User: The target is a four helix bundle protein from a Planctomycetota bacterium, possibly a single domain of it: MRFEELRVWQEARKLVRDVHVALKHLRNDAGLGDQMRRAAISVVSNIAEGNDRGTSREFRQFLIIARGSCGELRAQLYVASDLGYLDEGRFTELTTQASVLSKMLSAFIASLTKQ
The starting minibinder is: MPETRAEKKVRNDALLKKNLAKFAAVAAKLKKAGPGQPKYRRKLLRIRDKTETAIARLKVSNDLLKMEEEAAQ

Predicted structure:
């Protein structure tokens, strides 16, 4: 299966785009913004690489890394909101996306563990 | 009698539609609930979390069905 066909990958891709849009006007803290973009891209990249490795064991390993990056992004969204970089609407949208994606990664990992 | 992949997909999509609607309704109720309603807010947050989990599991179930379908060919 191509990773582009997986909803978990498509959701991660959408999260990268939405994080970028939310942060593209941010001028004063390139450090946090860069970290958030890297964490979001790490989710997308690890899902794709895990799928393309071709075994359930390797896919599971990369999904665990992706889930870690998704958790990192979730934490950074709270920090960005606290510092006034995200309005409440953007914060709610992005944290919901990250929360659902983290739960998808957990469900996928659990399904691969049964093998 | 085991459910077919096609039947499971139809069921998953119907449940996704239902849970997405429930999530939107709970989110609207949370937006209206004030800080003076802590028990009501906690109830709504619990429902939201369960609904998010259900949505996530249904989306992953659809991915697994697609992977199984391709492997069967």
């Amino acid at each position: 299966m191509r990773f582009e066909e997986l909803r978990v990958w498509q959701e991660a891709r959408k999260l990268v785009r939405d994080v970028h849009v939310a942060l593209k006007h941010l001028r004063n803290d390139a450090g946090l913004g860069d970290q958030m973009r890297r964490a979001a891209i790490s989710v997308v990249s690890n899902i794709a690489e895990g799928n393309d490795r071709g075994t359930s064991r390797e896919f599971r390993q990369f999904l665990i890394i992706a889930r870690g990056s998704c958790g990192e992004l979730r934490a950074q969204l709270y920090v960005a909101s606290d510092l006034g970089y995200l309005d409440e609407g953007r914060f709610t949208e992005l944290t919901t996306q990250a929360s659902v994606l983290s739960k998808m990664l957990s469900a996928f990992i659990a399904s691969l563990t049964k093998q | 009698m085991p459910e077919t992949r096609a039947e499971k997909k139809v069921r998953n999509d119907a449940l996704l539609k239902k849970n997405l609607a429930k999530f939107a309704a709970v989110a609207a109720k949370l937006k209206k609930a004030g800080p003076g309603q802590p028990k009501y807010r906690r109830k709504l947050l619990r429902i939201r979390d369960k609904t998010e989990t259900a949505i996530a599991r249904l989306k992953v179930s659809n991915d697994l069905l697609k992977m199984e379908e391709e492997a069967a060919q």
Where is the site?

Expert: It combines the target's N-terminal residues M1, E5, L6, R7 and V8 with F59 and a helical stretch carrying T96, S99, V100, K103, M104, A107, F108 and S111. All structures here are computed, so every effect on binding is a prediction, not a measurement. The starting design is the initial running best, and the model cannot place it reliably on the target.

User: What happens with A56D and D63I together, on the binder's second helix?

Expert: This candidate ranks worse, so the starting design stays. One change adds a negative charge and the other removes one, but neither binder has a trustworthy pose, so contacts cannot explain the result.

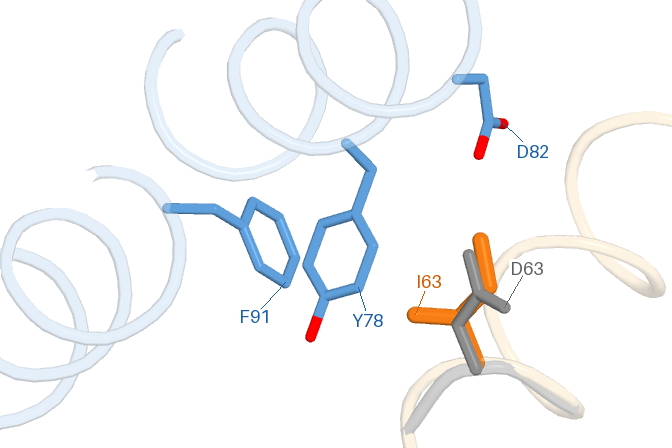
D63I near target Y78, D82 and F91, with the old binder laid onto the new pose, the old side chain gray, the new one orange and target residues blue. Throughout, dashed lines are the polar contacts of just the one model drawn; the description keeps to bonds found in a majority of the models.

User: And E52I, on the same helix?

Expert: Predicted binding is about the same, and the change is not kept. Trading an acid for a branched hydrocarbon leaves the binder's placement just as uncertain.

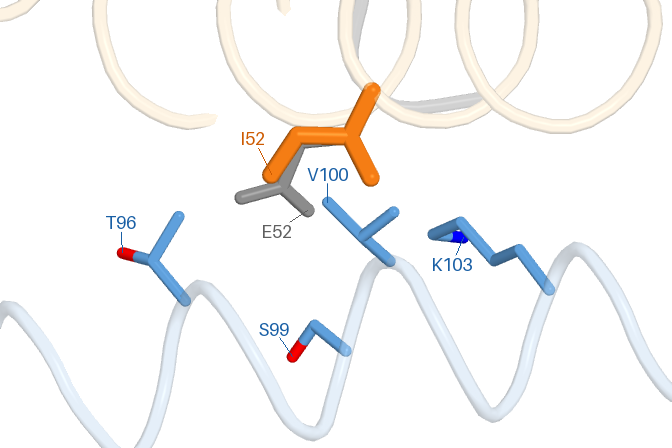
E52I with target T96, S99, V100 and K103.

User: What about D63I alone?

Expert: The calculation disfavors it. Losing this aspartate to isoleucine is costly even without A56D, though there is still no dependable interface to show why.

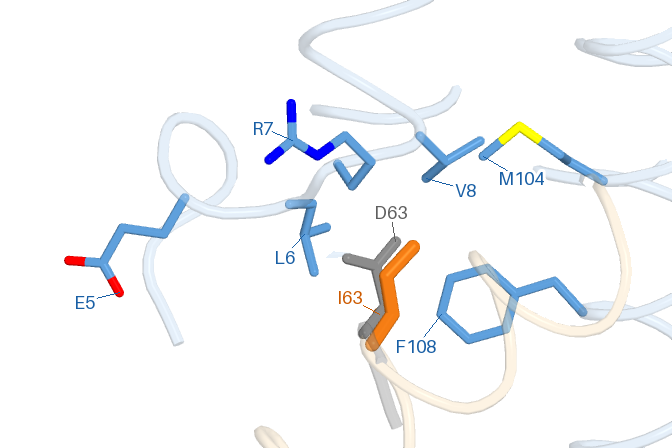
D63I with target L6, R7, V8, M104 and F108.

User: How does A56W do?

Expert: It ranks worse than the starting design. Tryptophan is much bulkier than alanine, but with both poses uncertain, no particular clash can be blamed.

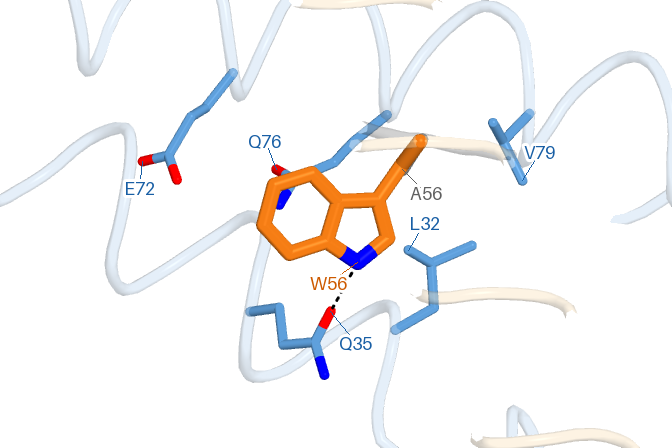
A56W near target L32, Q35, E72, Q76 and V79, with the old binder laid onto the new pose.

User: What does F23H do, on the binder's first helix?

Expert: The modelled interaction gets stronger, and this candidate becomes the running best. The binder now has a defined pose, with its second helix along the site. H23 itself only grazes target T96, too little to explain the gain. The smaller, more polar ring may act indirectly, through the way the binder's helices sit together.

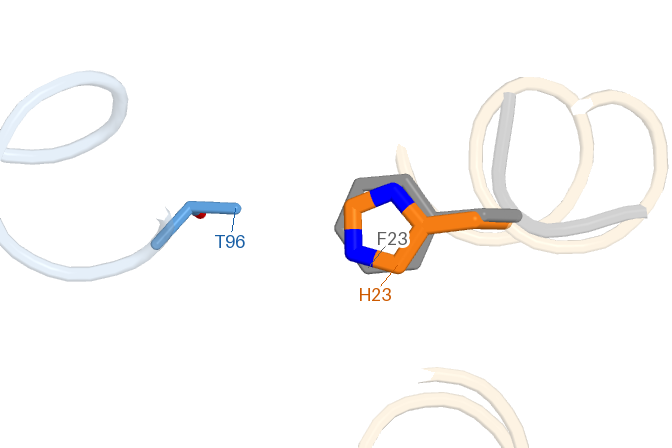
F23H with target T96.

User: With H23 in place, what about D63A?

Expert: Computed binding drops sharply. In the running best, binder D63 rests against target L6, R7 and F108 and hydrogen-bonds to the backbone of R7 and V8. Aspartate is well suited to accepting bonds from exposed backbone NH groups near the start of a helix. Alanine cannot do that with its side chain, and the pose becomes unreliable.

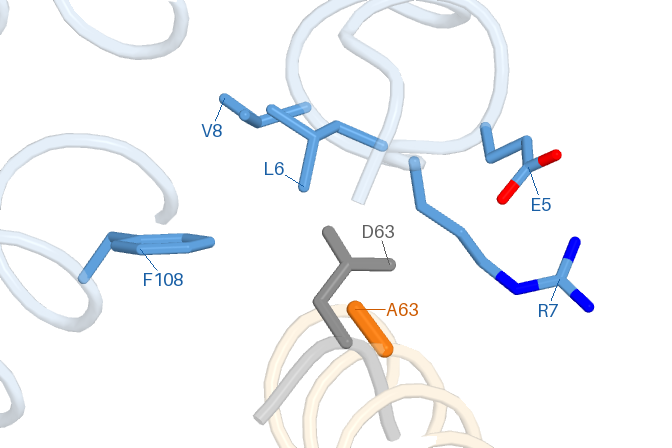
D63A with target E5, L6, R7, V8 and F108.

User: And D63L?

Expert: It ranks far worse too, with no reliable placement. Leucine is close to aspartate in shape and might seem to suit target L6 and F108, but it has no side-chain oxygens. That suggests the backbone hydrogen bonds matter more here than filling the space.

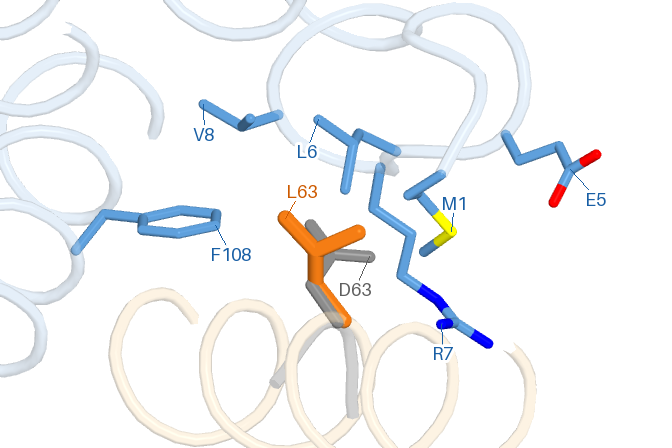
D63L with target L6, R7, V8 and F108, the variant laid onto the earlier design's pose.

User: What comes of D63F with M67L?

Expert: The pair is strongly disfavored by the calculation, and the pose is lost. Phenylalanine cannot make D63's hydrogen bonds, while leucine replaces a flexible methionine lying against target M1, L6, F59 and F108. Given the other changes at 63, losing the aspartate could be enough, so M67L cannot be judged separately.

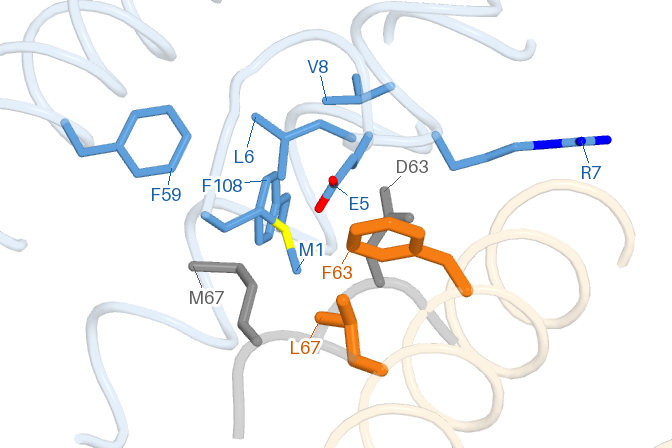
D63F and M67L with target M1, L6, R7, V8, F59 and F108.

User: How about D49Y, earlier in that helix?

Expert: This candidate is predicted to bind far worse. Binder D49 forms a salt bridge with target K103, which neutral tyrosine cannot preserve, and the model no longer settles on a pose. The charge pair probably helps locate this end of the helix.

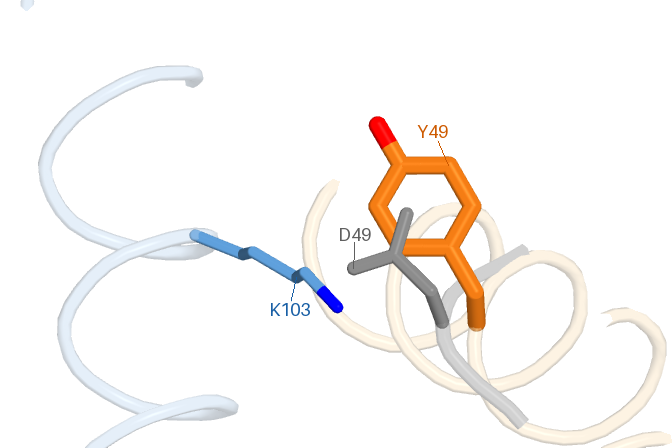
D49Y with target K103.

User: And A56R with D63F?

Expert: The modelled interaction gets much weaker, and the placement turns uncertain. Binder A56 tucks against target K103 and M104, where arginine would bring bulk and a positive charge beside a lysine. That looks unfavorable, but D63's hydrogen bonds go too, so the blame cannot be divided. The running best still carries only F23H.

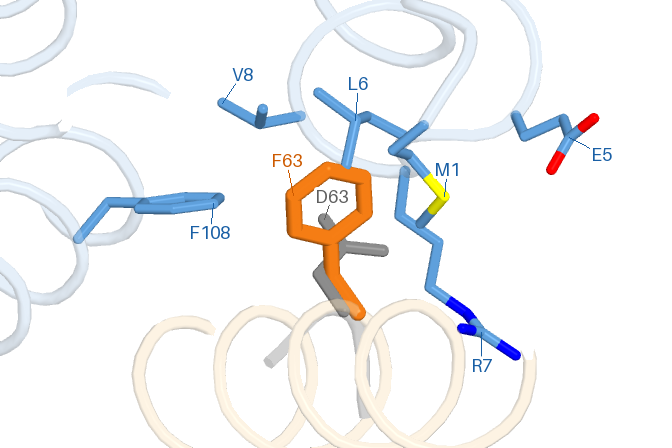
D63F with target L6, R7, V8 and F108, the variant laid onto the earlier design's pose.

User: What do L20Y and K66Q do together?

Expert: Computed binding rises greatly, and both join F23H in the running best. Binder K66 lies against target M1 and E5 and forms a salt bridge with E5. Neutral Q66 keeps the M1 contact and hydrogen-bonds to E5 instead. On the first helix, neither L20 nor Y20 touches the target consistently, though H23 now settles against T96. These modest shifts do not readily explain so large a gain, and neither change can be credited alone.

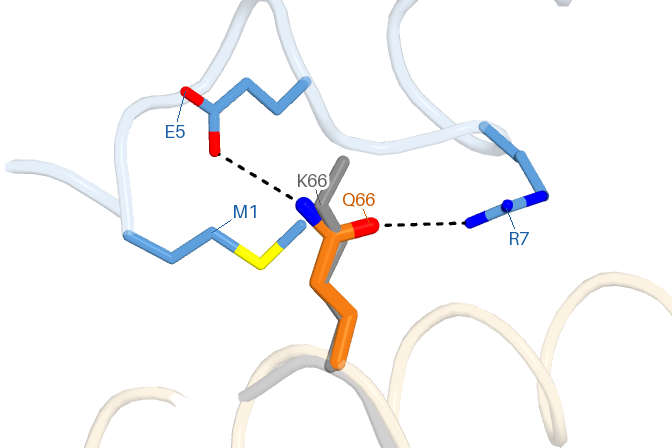
K66Q with target M1, E5 and R7.

User: What about K59L in the binder?

Expert: It ranks far better and is carried into the running best. K59 makes a salt bridge with target E11 and touches M104. Leucine gives up that bridge but packs against both M104 and R7. A nonpolar side chain plausibly suits the methionine and the hydrocarbon stem of the arginine, and it removes a positive charge near R7. The gain comes even though binder D63 loses a salt bridge with R7, and Q66 its hydrogen bond to E5.

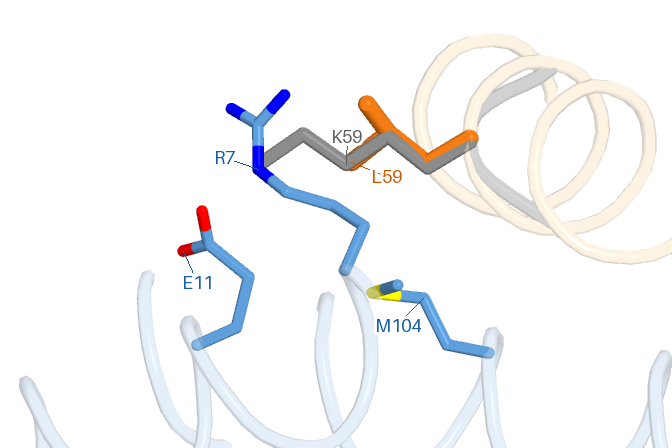
K59L with target R7, E11 and M104.

User: How does D49R with A56G fare?

Expert: Predicted binding goes down, so neither is kept. R49 loses the salt bridge and only brushes target K103. G56 makes just faint contact with V100, K103 and M104, where alanine sits firmly against the latter two. Glycine also tends to destabilize helices, so either change could contribute.

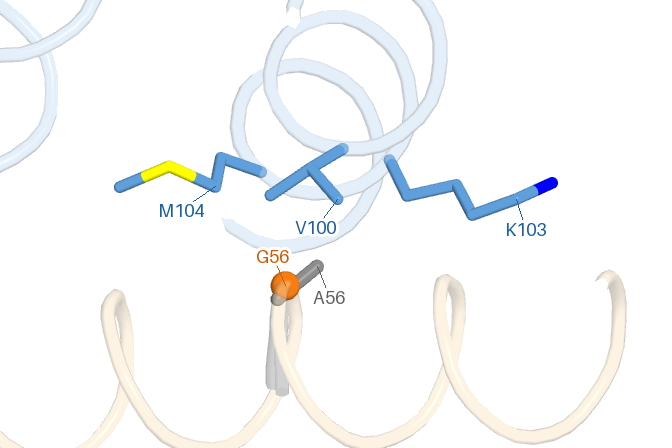
A56G with target V100, K103 and M104.

User: And V60Y?

Expert: The calculation strongly disfavors it. Binder V60 fits against target M104, A107 and F108. Tyrosine keeps the latter two and hydrogen-bonds to S111, but loses M104, while binder L64 loses its hold on F108 and S111. New contacts from binder H23 and E52 to target T96 do not compensate. The large ring probably disturbs the close fit of the helix.

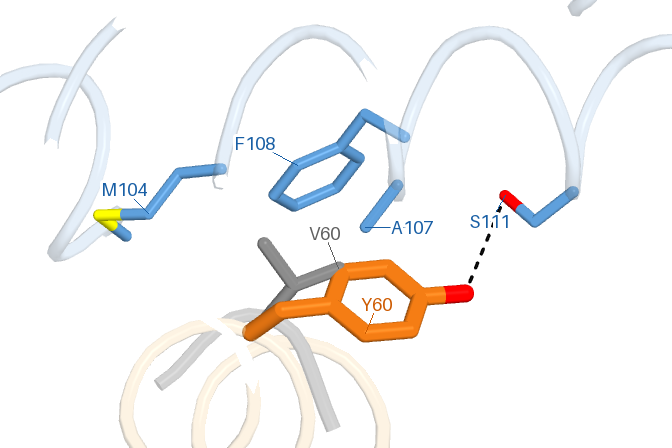
V60Y with target M104, A107, F108 and S111.

User: What happens with M67F?

Expert: This candidate ranks worse than the running best. Like methionine, F67 touches target M1, L6 and F108. It also reaches target F59, and binder E70 gains a hydrogen bond to the M1 backbone. The added contacts do not explain the decline, although a flexible chain may fit this nonpolar patch more comfortably than a rigid ring.

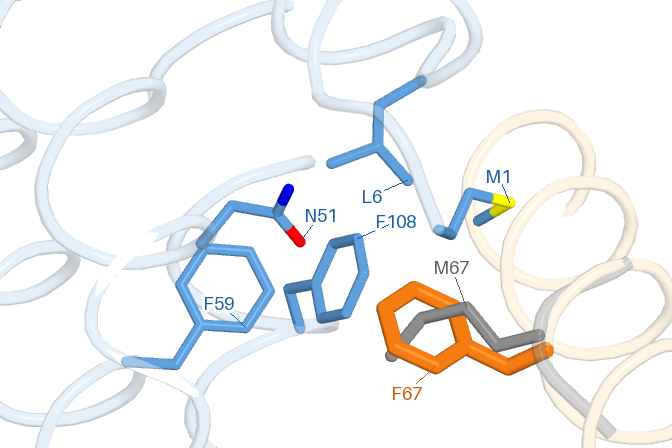
M67F with target M1, L6, F59 and F108.

User: What about L59A?

Expert: The modelled interaction gets weaker, and leucine stays. Alanine still touches target M104 but no longer reaches R7, and a new contact between binder M67 and target F59 does not make up for it. Together with the lysine result, this suggests position 59 benefits from a nonpolar side chain long enough to span R7 and M104.

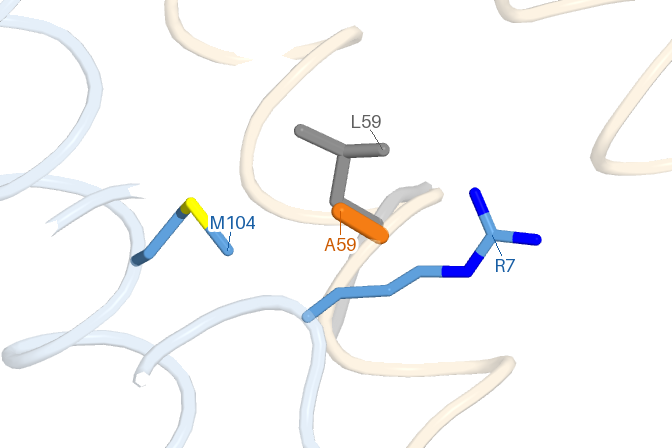
L59A with target R7 and M104.

User: And D49R by itself?

Expert: It is predicted to bind worse, even with A56 intact. The salt bridge to target K103 gives way to a backbone hydrogen bond, and a positive side chain now sits near the lysine. Both tyrosine and arginine lose ground here, which points to the value of the negative charge.

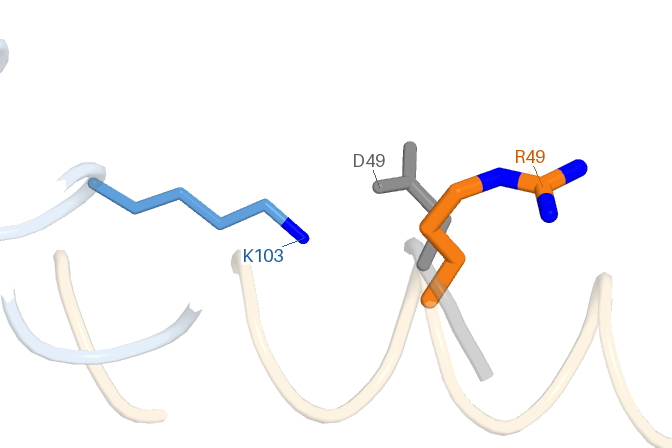
D49R with target K103.

User: What do T53I and L64Y do as a pair?

Expert: Computed binding falls steeply, and no dependable pose remains. Binder T53 lies against target K103, and L64 against F108 and S111. Both replacements are larger, so crowding is plausible, but neither is tested alone.

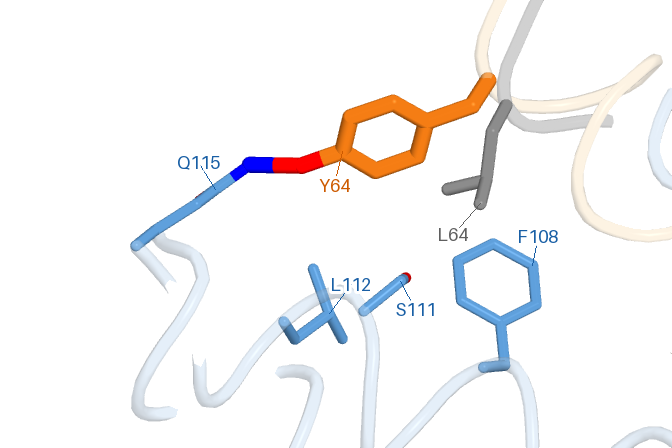
L64Y with target F108, S111, L112 and Q115.

User: How about E52D with V60A?

Expert: The candidate ranks far worse. Binder E52 hydrogen-bonds to target S99, touches V100 and forms a salt bridge with K103. The shorter aspartate touches V100 and K103 but makes neither polar link. Meanwhile, A60 scarcely reaches M104, A107 and F108. Farther along, binder Q66, M67 and E70 pick up contacts with target E5, F59 and M1, without offsetting the loss. Both shortened side chains seem to fall short of their partners, though their effects cannot be separated.

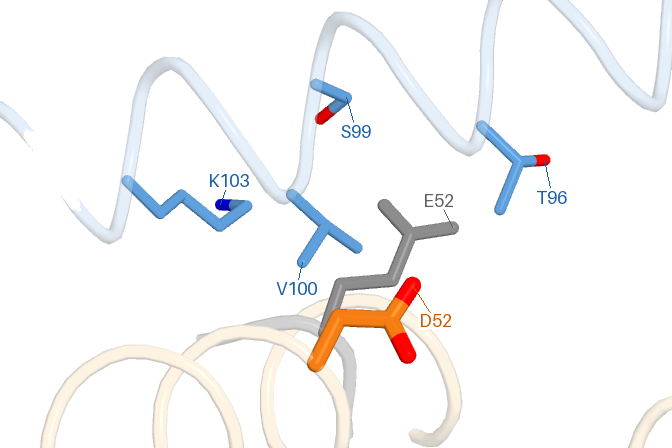
E52D with target T96, S99, V100 and K103.

User: Which design is best overall?

Expert: The one carrying L20Y, F23H, K59L and K66Q: MPETRAEKKVRNDALLKKNYAKHAAVAAKLKKAGPGQPKYRRKLLRIRDKTETAIARLLVSNDLLQMEEEAAQ
It ranks far better than the start and has a confidently predicted interface. Its second helix supplies nearly all the contacts, while Y20 on the first helix hydrogen-bonds to target R7 in this model.

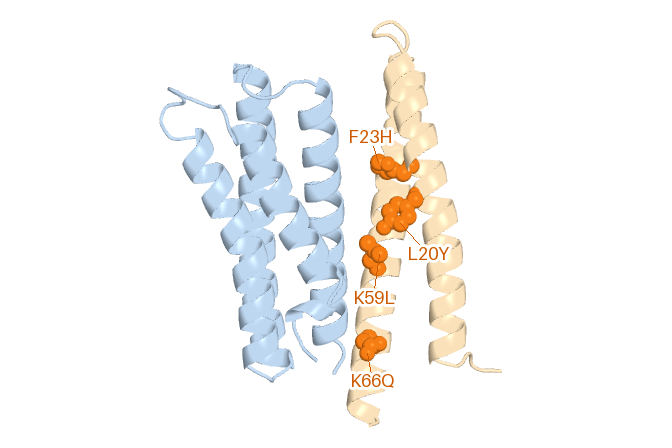
The final complex, with the target pale blue, the binder pale orange and the side chains that differ from the start as orange spheres.

User: So what does this target want from a binder?

Expert: The predictions favor a helix with a closely fitted nonpolar middle and well-placed acids. Binder D63 has the clearest support, bonding to the backbone of target R7 and V8, and every nonpolar replacement tried ranks worse. Toward the other end, they favor an acid at 49 for target K103. E52 also reaches K103 and S99, though its importance is less certain.

In between, they favor leucine at 59 against target R7 and M104, and compact side chains at 56 and 60: alanine against K103 and M104, and valine against M104, A107 and F108. Binder T53 and L64 flank these, and M67 covers target M1, L6 and F108. Histidine at 23 is favored for reasons the contacts leave unclear, and Y20 and Q66 are supported only as a pair.

The predictions argue against removing the acids at 49 and 63, placing positive charge beside target K103, putting aromatic rings at 60 or 67, and shrinking leucine 59 to alanine. Extra contacts are not enough in these models: the favored side chains match the space and chemistry of the target surface they meet.